# Side-chain requirements of an antibody Fv designed against a mulberry disease resistance protein

An arginine in a surface loop is the most distinctive residue of the site studied here, on a disease resistance protein from Morus notabilis. In the starting antibody Fv it was met by both variable domains, through a salt bridge, a hydrogen bond and two aromatic rings. The site also included two aspartates and a nonpolar patch formed by helix and strand residues.

Target sequence: MMECVKAGGFQNLKRLAFICLSGLRKVTVEQGAMPQLQELLLEDCKLLEEVPSGVEFLACLNELHIINMGDQLMSKLDPRSQDSDLSRVKHVPKVYIGPRRG

Starting Fv: VH: EVQLQQSGAELVKPGSSVKISCKTSGDTSTYYEMNWVKQSHGKSLEWIGNIISSDGKTRYNQKFKGKATLTVDKSSSTAYIQLNSLTSEDSAVYYCARYWFYLDYGRGGAIDYWGQGTTLTVSS VL: DIVMTQSPASLSASVGDTVTITCRASEFIDDFLTWYQQKQGGSPQLLVYAASNLADAVPSRFSGSGSGTQFSLKINRLQPEDFGTYYCQHSGTESFAFGGGTKLEIK

A model of the two together, with the target as the first chain:
Amino acid sequence: MMECVKAGGFQNLKRLAFICLSGLRKVTVEQGAMPQLQELLLEDCKLLEEVPSGVEFLACLNELHIINMGDQLMSKLDPRSQDSDLSRVKHVPKVYIGPRRG
Amino acid sequence: EVQLQQSGAELVKPGSSVKISCKTSGDTSTYYEMNWVKQSHGKSLEWIGNIISSDGKTRYNQKFKGKATLTVDKSSSTAYIQLNSLTSEDSAVYYCARYWFYLDYGRGGAIDYWGQGTTLTVSS
Amino acid sequence: DIVMTQSPASLSASVGDTVTITCRASEFIDDFLTWYQQKQGGSPQLLVYAASNLADAVPSRFSGSGSGTQFSLKINRLQPEDFGTYYCQHSGTESFAFGGGTKLEIK
Repeated sequence: MMECVKAGGFQNLKRLAFICLSGLRKVTVEQGAMPQLQELLLEDCKLLEEVPSGVEFLACLNELHIINMGDQLMSKLDPRSQDSDLSRVKHVPKVYIGPRRG
Repeated sequence: EVQLQQSGAELVKPGSSVKISCKTSGDTSTYYEMNWVKQSHGKSLEWIGNIISSDGKTRYNQKFKGKATLTVDKSSSTAYIQLNSLTSEDSAVYYCARYWFYLDYGRGGAIDYWGQGTTLTVSS
Repeated sequence: DIVMTQSPASLSASVGDTVTITCRASEFIDDFLTWYQQKQGGSPQLLVYAASNLADAVPSRFSGSGSGTQFSLKINRLQPEDFGTYYCQHSGTESFAFGGGTKLEIK
């Protein structure tokens, strides 16, 4: 399953969550989509292959949580690596990536 | 809660091989690095190497290349270390230890769970 | 390979004391440094990660500090359960390295 948020979509949306979407493989955010988005949660989407394409366009994004995700995504997010996809979210002040906290 | 259960103590003769297992339970995560660590009596911890749970890629401390072979069986959530050509210098406690990288507002990961240890005694 | 130099190798202290253990990396490791506690007869357990973050359920009397090449673990108001051996450790993408350990003994 692939999700695409087109330019002009969700102009007033502040918070978005993708939770337990077992078939979700890709998310694409076109430039100009969700210009007010402040919080993004990705949780238990085990087939998601990468951080959302276009996440770097989300200039108001203040908080990103990537919780209990699958192998393919996590292999790209190692903070020790210079080639990490974390470079695409450097504009986000509050980033959590890891297991579900109790 | 995550638990790492290692196979039992081994008493073996010099020149033989041994395979120690480490089974992960209580965890739905499929991506982590399983580390193996040696602790000789009265000595510090030595890193042997690790194996990435998802694809089986390995990294070795140069000191242990040729001595240790790391494998993983994803279907049983079990990691293995095989130690070859054993000598008395290989007598030690061997730990599996899971490295889970995570980012907590800019701060990285750690070895978060350790197995109980497996004592290996190589005796003539 | 990165070498972690830990000092002191052993330390005697009384309940109630404040102690500090240090760890030096042979090259810059940013804040990718972890502290473990190993009680006699047990496995090492996570204490502090990323130089200064306390692991879950670790008492606030423990604190880690430092970055780059110089790191410290401080234990305030030492309790009986704090005696044991402490290890620093660097986690790199290609290798992991442990310090030599600090044995904290009751005086």

All structures and changes in binding described here were predicted by computation, and none was observed in an experiment. Residues are numbered sequentially along each chain, not by an antibody convention. Each variant was made from, and compared with, the best design up to that point, called the reference.

(1) Tryptophan in place of heavy-chain Tyr99, in CDR-H3, gave a much lower predicted affinity. The tyrosine had rested against target Arg80, the loop arginine, and aromatic rings are common partners for a flat, positively charged guanidinium group. The variant could not be placed reliably on the target, so its contacts were unknown. The larger indole may not have fitted among the other residues around the arginine. The starting design remained the reference.

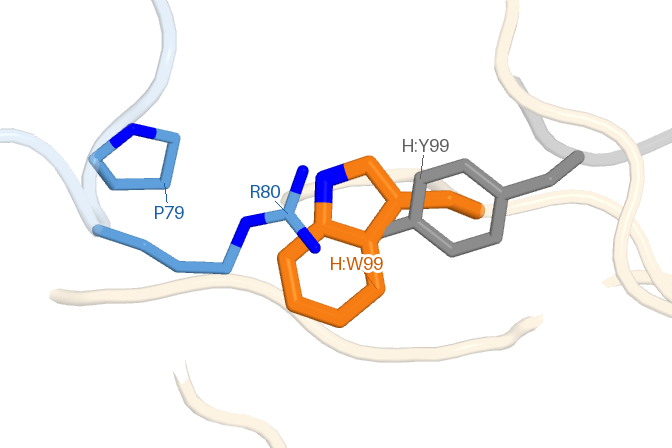
Tryptophan in place of heavy-chain Tyr99 near target Pro79 and Arg80, with the old side chain gray, the new one orange and target residues blue. Only one of the repeated predictions is pictured each time, with dashes for its possible hydrogen bonds; only those that persist from model to model count as bonds in the text.

(2) Glutamate in place of heavy-chain Tyr31 was combined with phenylalanine in place of heavy-chain Tyr102, and predicted affinity was far lower. Tyr31, in CDR-H1, had lain along target Asp71, Met74 and Ser75, with a backbone hydrogen bond to Asp71, whereas Tyr102, in CDR-H3, had only grazed target Ile97 and Gly98. No dependable complex emerged. Exchanging a broad ring for a negative charge beside an aspartate was a plausible cause, although the two edits were not separated. The pair was discarded.

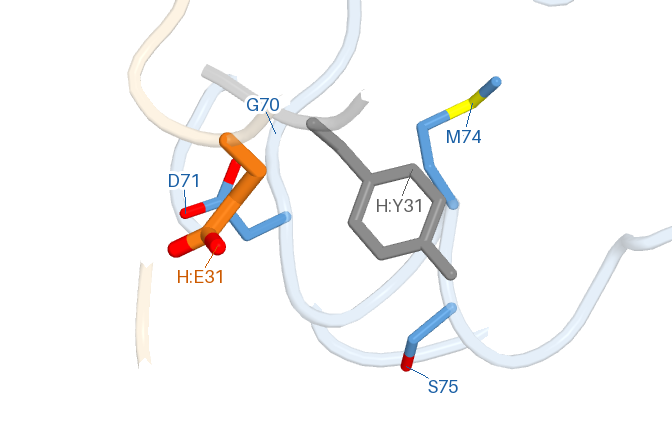
Glutamate in place of heavy-chain Tyr31, overlaid on the earlier pose, with target Asp71, Met74 and Ser75.

(3) With histidine in place of heavy-chain Phe101, predicted affinity was much lower. This CDR-H3 phenylalanine had spanned target Met74, Leu77, Asp78 and Pro79, a largely nonpolar stretch where a helix gives way to the loop. Histidine keeps a flat ring but is smaller and more polar, which probably suited that surface poorly. Its own contacts could not be established, and phenylalanine was retained.

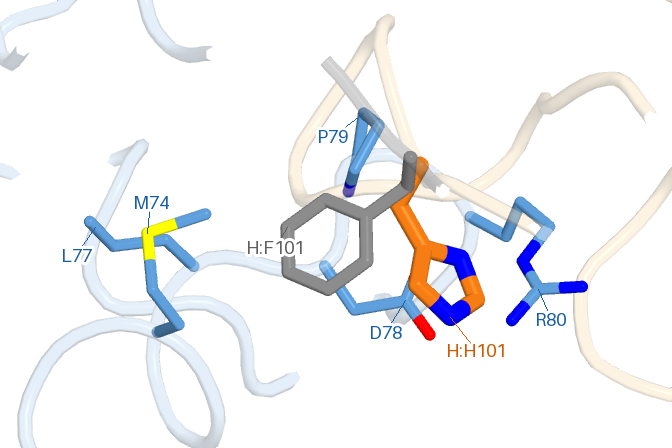
Histidine in place of heavy-chain Phe101, overlaid on the earlier pose, with target Met74, Leu77, Asp78 and Pro79.

(4) Leucine in place of heavy-chain Tyr102 lowered predicted affinity, though less severely than the preceding edits. The tyrosine had made only marginal contact with target Ile97 and Gly98, yet the leucine variant had no well-defined binding orientation. So slight a contact did not explain the loss, although a ring here may have helped to shape CDR-H3. The reference was unchanged.

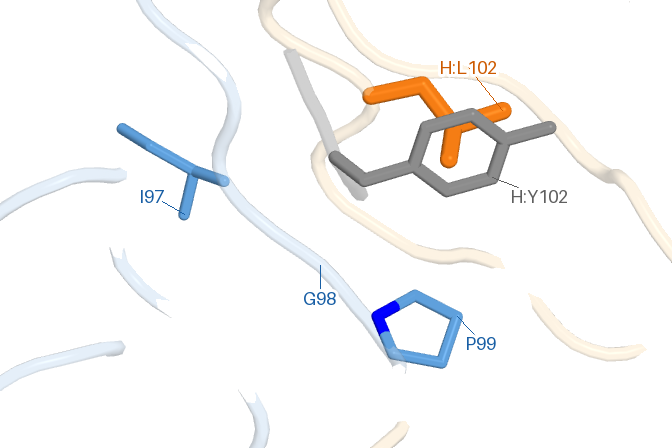
Leucine in place of heavy-chain Tyr102, beside target Ile97, Gly98 and Pro99.

(5) The variant with leucine in place of heavy-chain Tyr99 had a far lower predicted affinity and was set aside. It lacked the ring that had met target Arg80, and its position on the target was uncertain. Since both a larger aromatic and a smaller aliphatic side chain had fared badly, this position seemed to depend on the particular shape of tyrosine, or perhaps its hydroxyl, more than on hydrophobicity.

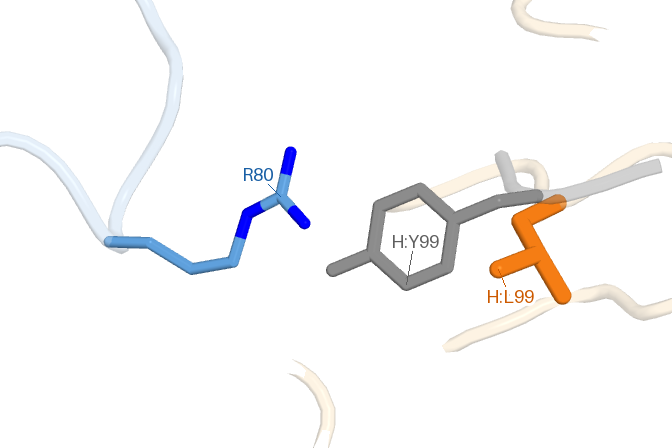
Leucine in place of heavy-chain Tyr99, overlaid on the earlier pose, with target Arg80.

(6) When asparagine stood in place of heavy-chain Phe101, predicted affinity was again much lower. A short polar amide would be expected to cover little of the surface that the ring had occupied across target Met74, Leu77, Asp78 and Pro79, and it is costly to bury without hydrogen-bond partners. That reading agreed with the histidine result, but there was no trustworthy structure to confirm it. The edit was dropped.

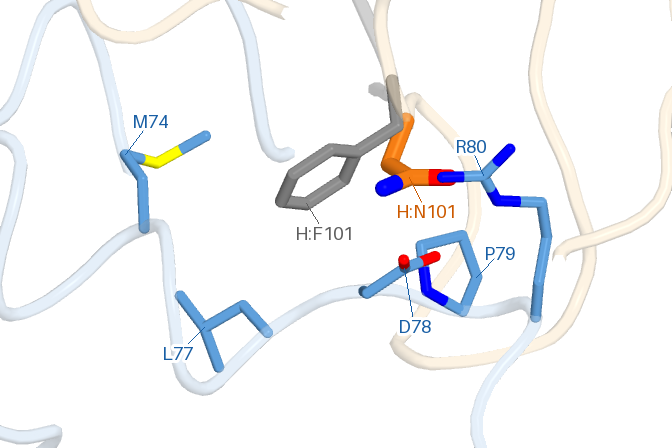
Asparagine in place of heavy-chain Phe101, overlaid on the earlier pose, with target Met74, Leu77, Asp78 and Pro79.

(7) Aspartate in place of heavy-chain Glu33, in CDR-H1, left predicted affinity far lower. The glutamate had formed a salt bridge with target Arg80 while lying close to the like charge of target Asp78. Aspartate carries the same charge on a side chain one methylene shorter, so it may have fallen short of the arginine without escaping the repulsion. The new geometry was unresolved, and glutamate stayed.

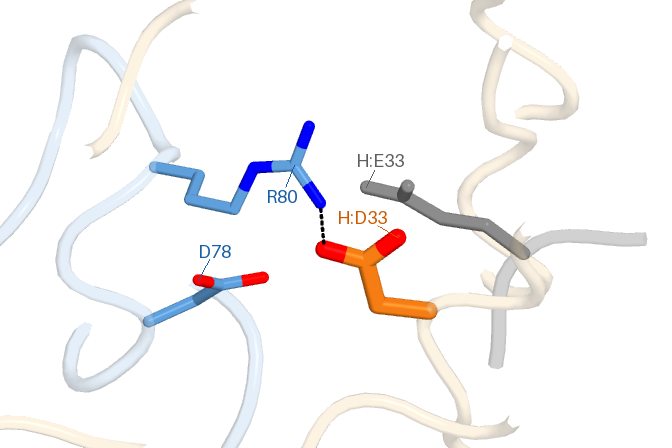
Aspartate in place of heavy-chain Glu33, near target Asp78 and Arg80.

(8) Phenylalanine in place of heavy-chain Tyr102, together with glutamate in place of heavy-chain Asp104, gave a higher predicted affinity. Where the tyrosine had skimmed the surface, Phe102 settled against target Met74, Leu77 and Ile97. Asp104, also in CDR-H3, had contacted target Tyr96 and formed a salt bridge with target Arg101, but Glu104 found no lasting partner. Elsewhere, heavy-chain Tyr31 lost its backbone hydrogen bond to target Asp71 and its contact with target Ser75, and heavy-chain Ser54 parted from Asp71. Removing the hydroxyl may have let the ring enter the nonpolar patch and outweigh these losses, although neither edit was tested alone. The same phenylalanine had been present in variant 2, which cast suspicion on heavy-chain Glu31 there. Both edits were carried forward in the new reference.

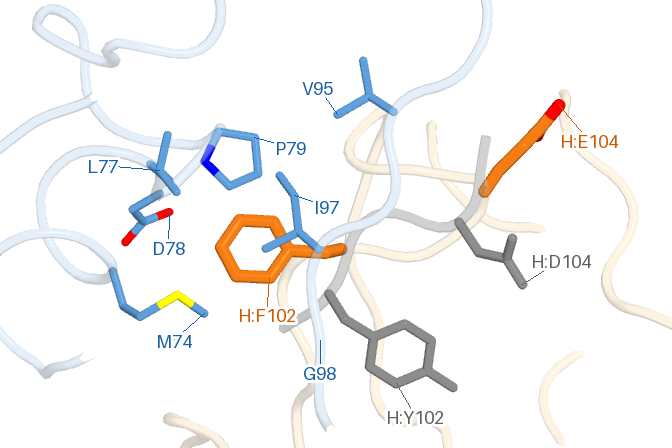
Phenylalanine in place of heavy-chain Tyr102 and glutamate in place of heavy-chain Asp104, with target Met74, Leu77, Val95 and Ile97.

(9) Serine in place of heavy-chain Phe101 made predicted affinity much lower than that of the new reference. By this stage the ring lay against target Asp78, Pro79 and Arg80, all in the loop. Although these neighbors were more polar than its earlier ones, a small hydroxyl side chain presumably could not replace a broad face against proline and arginine. The variant had no clear binding mode and was not kept.

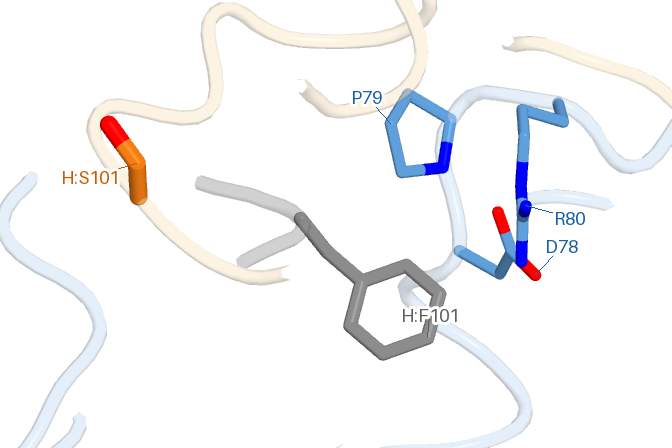
Serine in place of heavy-chain Phe101, overlaid on the earlier pose, with target Asp78, Pro79 and Arg80.

(10) A variant carrying phenylalanine in place of heavy-chain Ser29 and arginine in place of light-chain Thr93 had a far lower predicted affinity. Ser29, in CDR-H1, had only brushed target Pro99, while Thr93, in CDR-L3, had sat against target Arg80. Neither new side chain could be located with confidence. A positive charge beside the target arginine may have repelled it, but the added bulk in CDR-H1 could also have contributed. Both edits were abandoned.

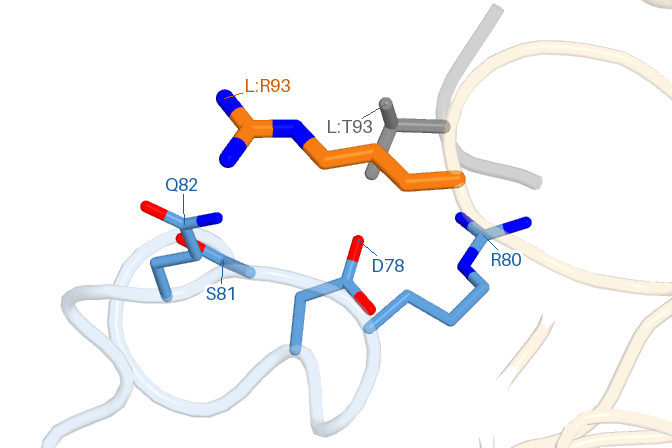
Arginine in place of light-chain Thr93, overlaid on the earlier pose, with target Asp78, Arg80, Ser81 and Gln82.

(11) Valine in place of heavy-chain Asp27 was paired with tyrosine in place of heavy-chain Phe101, and predicted affinity came out much lower. Asp27, in CDR-H1, had made only glancing contact with target Pro99, whereas Phe101 had covered the target loop from Asp78 to Arg80. Even one added hydroxyl may have been difficult to accommodate there. With two edits and no reliable complex, however, an effect of the valine could not be excluded. The reference stood.

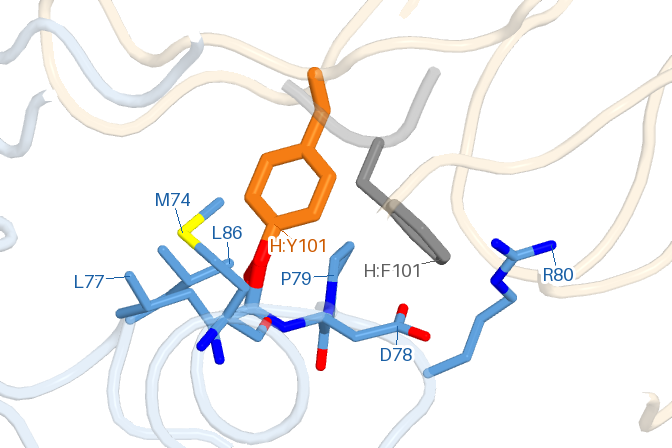
Tyrosine in place of heavy-chain Phe101, with target Met74, Leu77, Asp78, Pro79 and Arg80.

(12) With tryptophan in place of heavy-chain Phe102, predicted affinity was far lower. The phenyl ring had fitted against target Met74, Leu77 and Ile97, and no convincing arrangement was found for the indole. Taken with the tyrosine and leucine results, this suggested a space suited to a plain six-membered ring, with little tolerance for extra bulk or a polar group. Phe102 was kept.

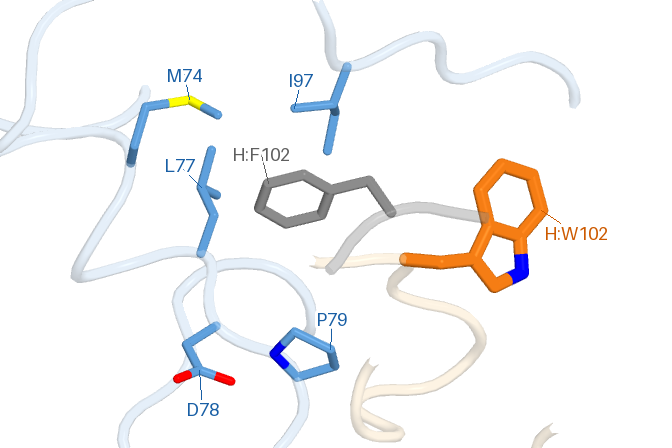
Tryptophan in place of heavy-chain Phe102, overlaid on the earlier pose, with target Met74, Leu77, Pro79 and Ile97.

(13) Leucine in place of light-chain Phe32 and proline in place of light-chain Gly92 together produced a much lower predicted affinity. Phe32, in CDR-L1, had leaned on target Pro79 and Arg80, and the backbone of Gly92, in CDR-L3, had hydrogen-bonded to that arginine. Leucine removes an aromatic face, and proline sharply restricts a backbone that glycine leaves flexible. Either could have disturbed the hold on the arginine, and the modelled complex was too uncertain to distinguish them. Neither was carried forward.

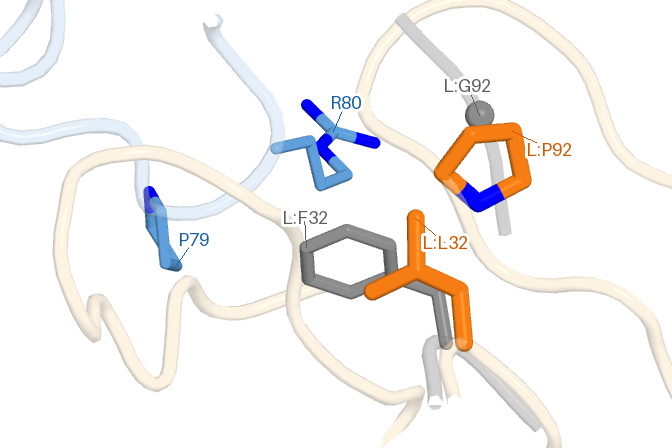
Leucine in place of light-chain Phe32 and proline in place of light-chain Gly92, overlaid on the earlier pose, with target Pro79 and Arg80.

(14) Proline in place of heavy-chain Ser53, in CDR-H2, resulted in a higher predicted affinity. Neither residue made persistent contact with the target, and heavy-chain Trp100 lost its contact with target Pro99, so the contacts did not account for the gain. Proline may have stiffened CDR-H2 in a useful conformation, but this remained conjecture. The variant became the reference.

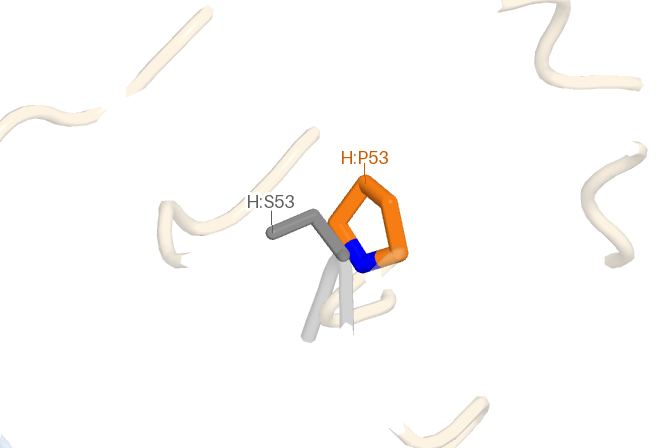
Proline in place of heavy-chain Ser53, with no target residue near enough to be drawn.

(15) For isoleucine in place of heavy-chain Phe101, predicted affinity was much lower. In this reference the ring's only steady partner was target Asp78, yet its replacement left the Fv without a dependable placement. Because isoleucine is also hydrophobic, nonpolar character alone appeared insufficient. The flat ring may additionally have supported neighboring side chains of the antibody, and it was retained.

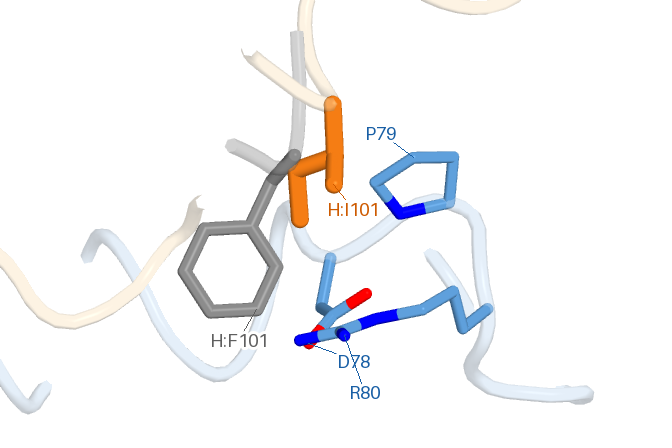
Isoleucine in place of heavy-chain Phe101, beside target Asp78, Pro79 and Arg80.

(16) Arginine in place of heavy-chain Phe101 gave a far lower predicted affinity. The phenylalanine had contacted target Asp78, with which an arginine might in principle pair, but no credible complex supported such a bridge. Nearby target Arg80 may have opposed the charge. The simpler inference, consistent with every replacement at this position, was that the phenyl ring itself was needed. The reference did not change.

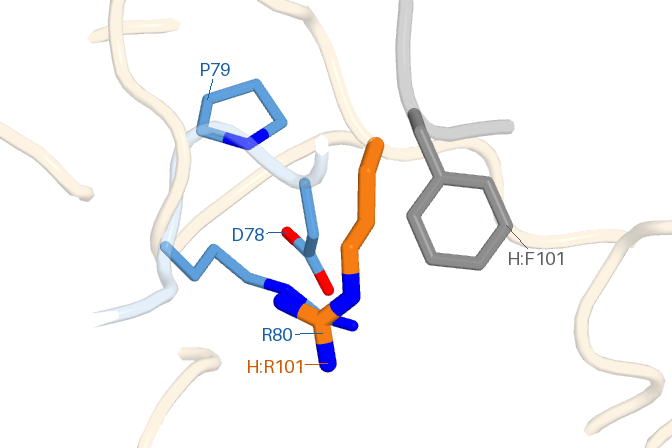
Arginine in place of heavy-chain Phe101, overlaid on the earlier pose, with target Asp78, Pro79 and Arg80.

(17) With asparagine in place of heavy-chain Asp55, in CDR-H2, predicted affinity was higher. The aspartate had held a negative charge close to target Asp71, whereas the asparagine formed a hydrogen bond to it. An amide is nearly the same size as a carboxylate but is neutral and can donate hydrogen bonds, so the edit probably turned a repulsion into an attraction with little change in shape. It was adopted.

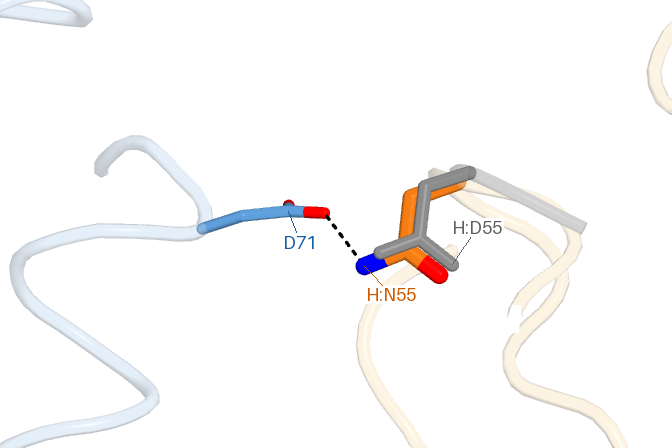
Asparagine in place of heavy-chain Asp55, beside target Asp71.

Variant 17 was the best design overall, with a predicted affinity far higher than that of the starting Fv and a confidently modelled interface. It carried heavy-chain Pro53, Asn55, Phe102 and Glu104, with the light chain unchanged.

Final Fv: VH: EVQLQQSGAELVKPGSSVKISCKTSGDTSTYYEMNWVKQSHGKSLEWIGNIIPSNGKTRYNQKFKGKATLTVDKSSSTAYIQLNSLTSEDSAVYYCARYWFFLEYGRGGAIDYWGQGTTLTVSS VL: DIVMTQSPASLSASVGDTVTITCRASEFIDDFLTWYQQKQGGSPQLLVYAASNLADAVPSRFSGSGSGTQFSLKINRLQPEDFGTYYCQHSGTESFAFGGGTKLEIK

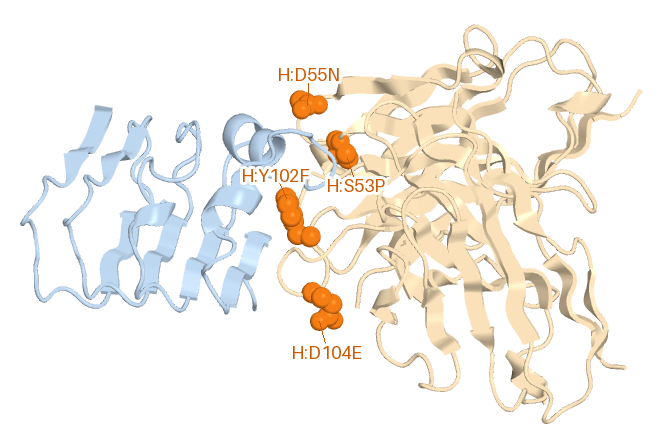
The whole final complex, with the target pale blue, the binder pale orange and the side chains that differ from the start as orange spheres.

Taken together, the predictions favored a binder that enclosed target Arg80 with aromatic rings and an acid long enough to reach it. Heavy-chain Tyr99 and Phe101 and light-chain Phe32 supplied the rings, and heavy-chain Glu33 the salt bridge, while the backbone of light-chain Gly92 and the side chain of light-chain Thr93 completed the enclosure. The evidence was firmest for the three heavy-chain positions, each of which was edited alone.

On the nonpolar patch, the predictions favored phenylalanine at heavy-chain position 102, which finally lay among target Met74, Leu77, Pro79, Leu86 and Ile97, although its gain was never separated from that of heavy-chain Glu104. Around target Asp71 they favored neutral partners, with heavy-chain Ser54 and Asn55 providing hydrogen bonds and heavy-chain Tyr31 lying along the helix. Proline was preferred at heavy-chain position 53, while the starting salt bridge to target Arg101 appeared dispensable.

The changes to avoid, on this computed evidence, were replacing heavy-chain Tyr99 or Phe101, shortening heavy-chain Glu33, and putting leucine or tryptophan at heavy-chain position 102. Negative charge beside target Asp71 was also disfavored, as was, less certainly, positive charge beside target Arg80.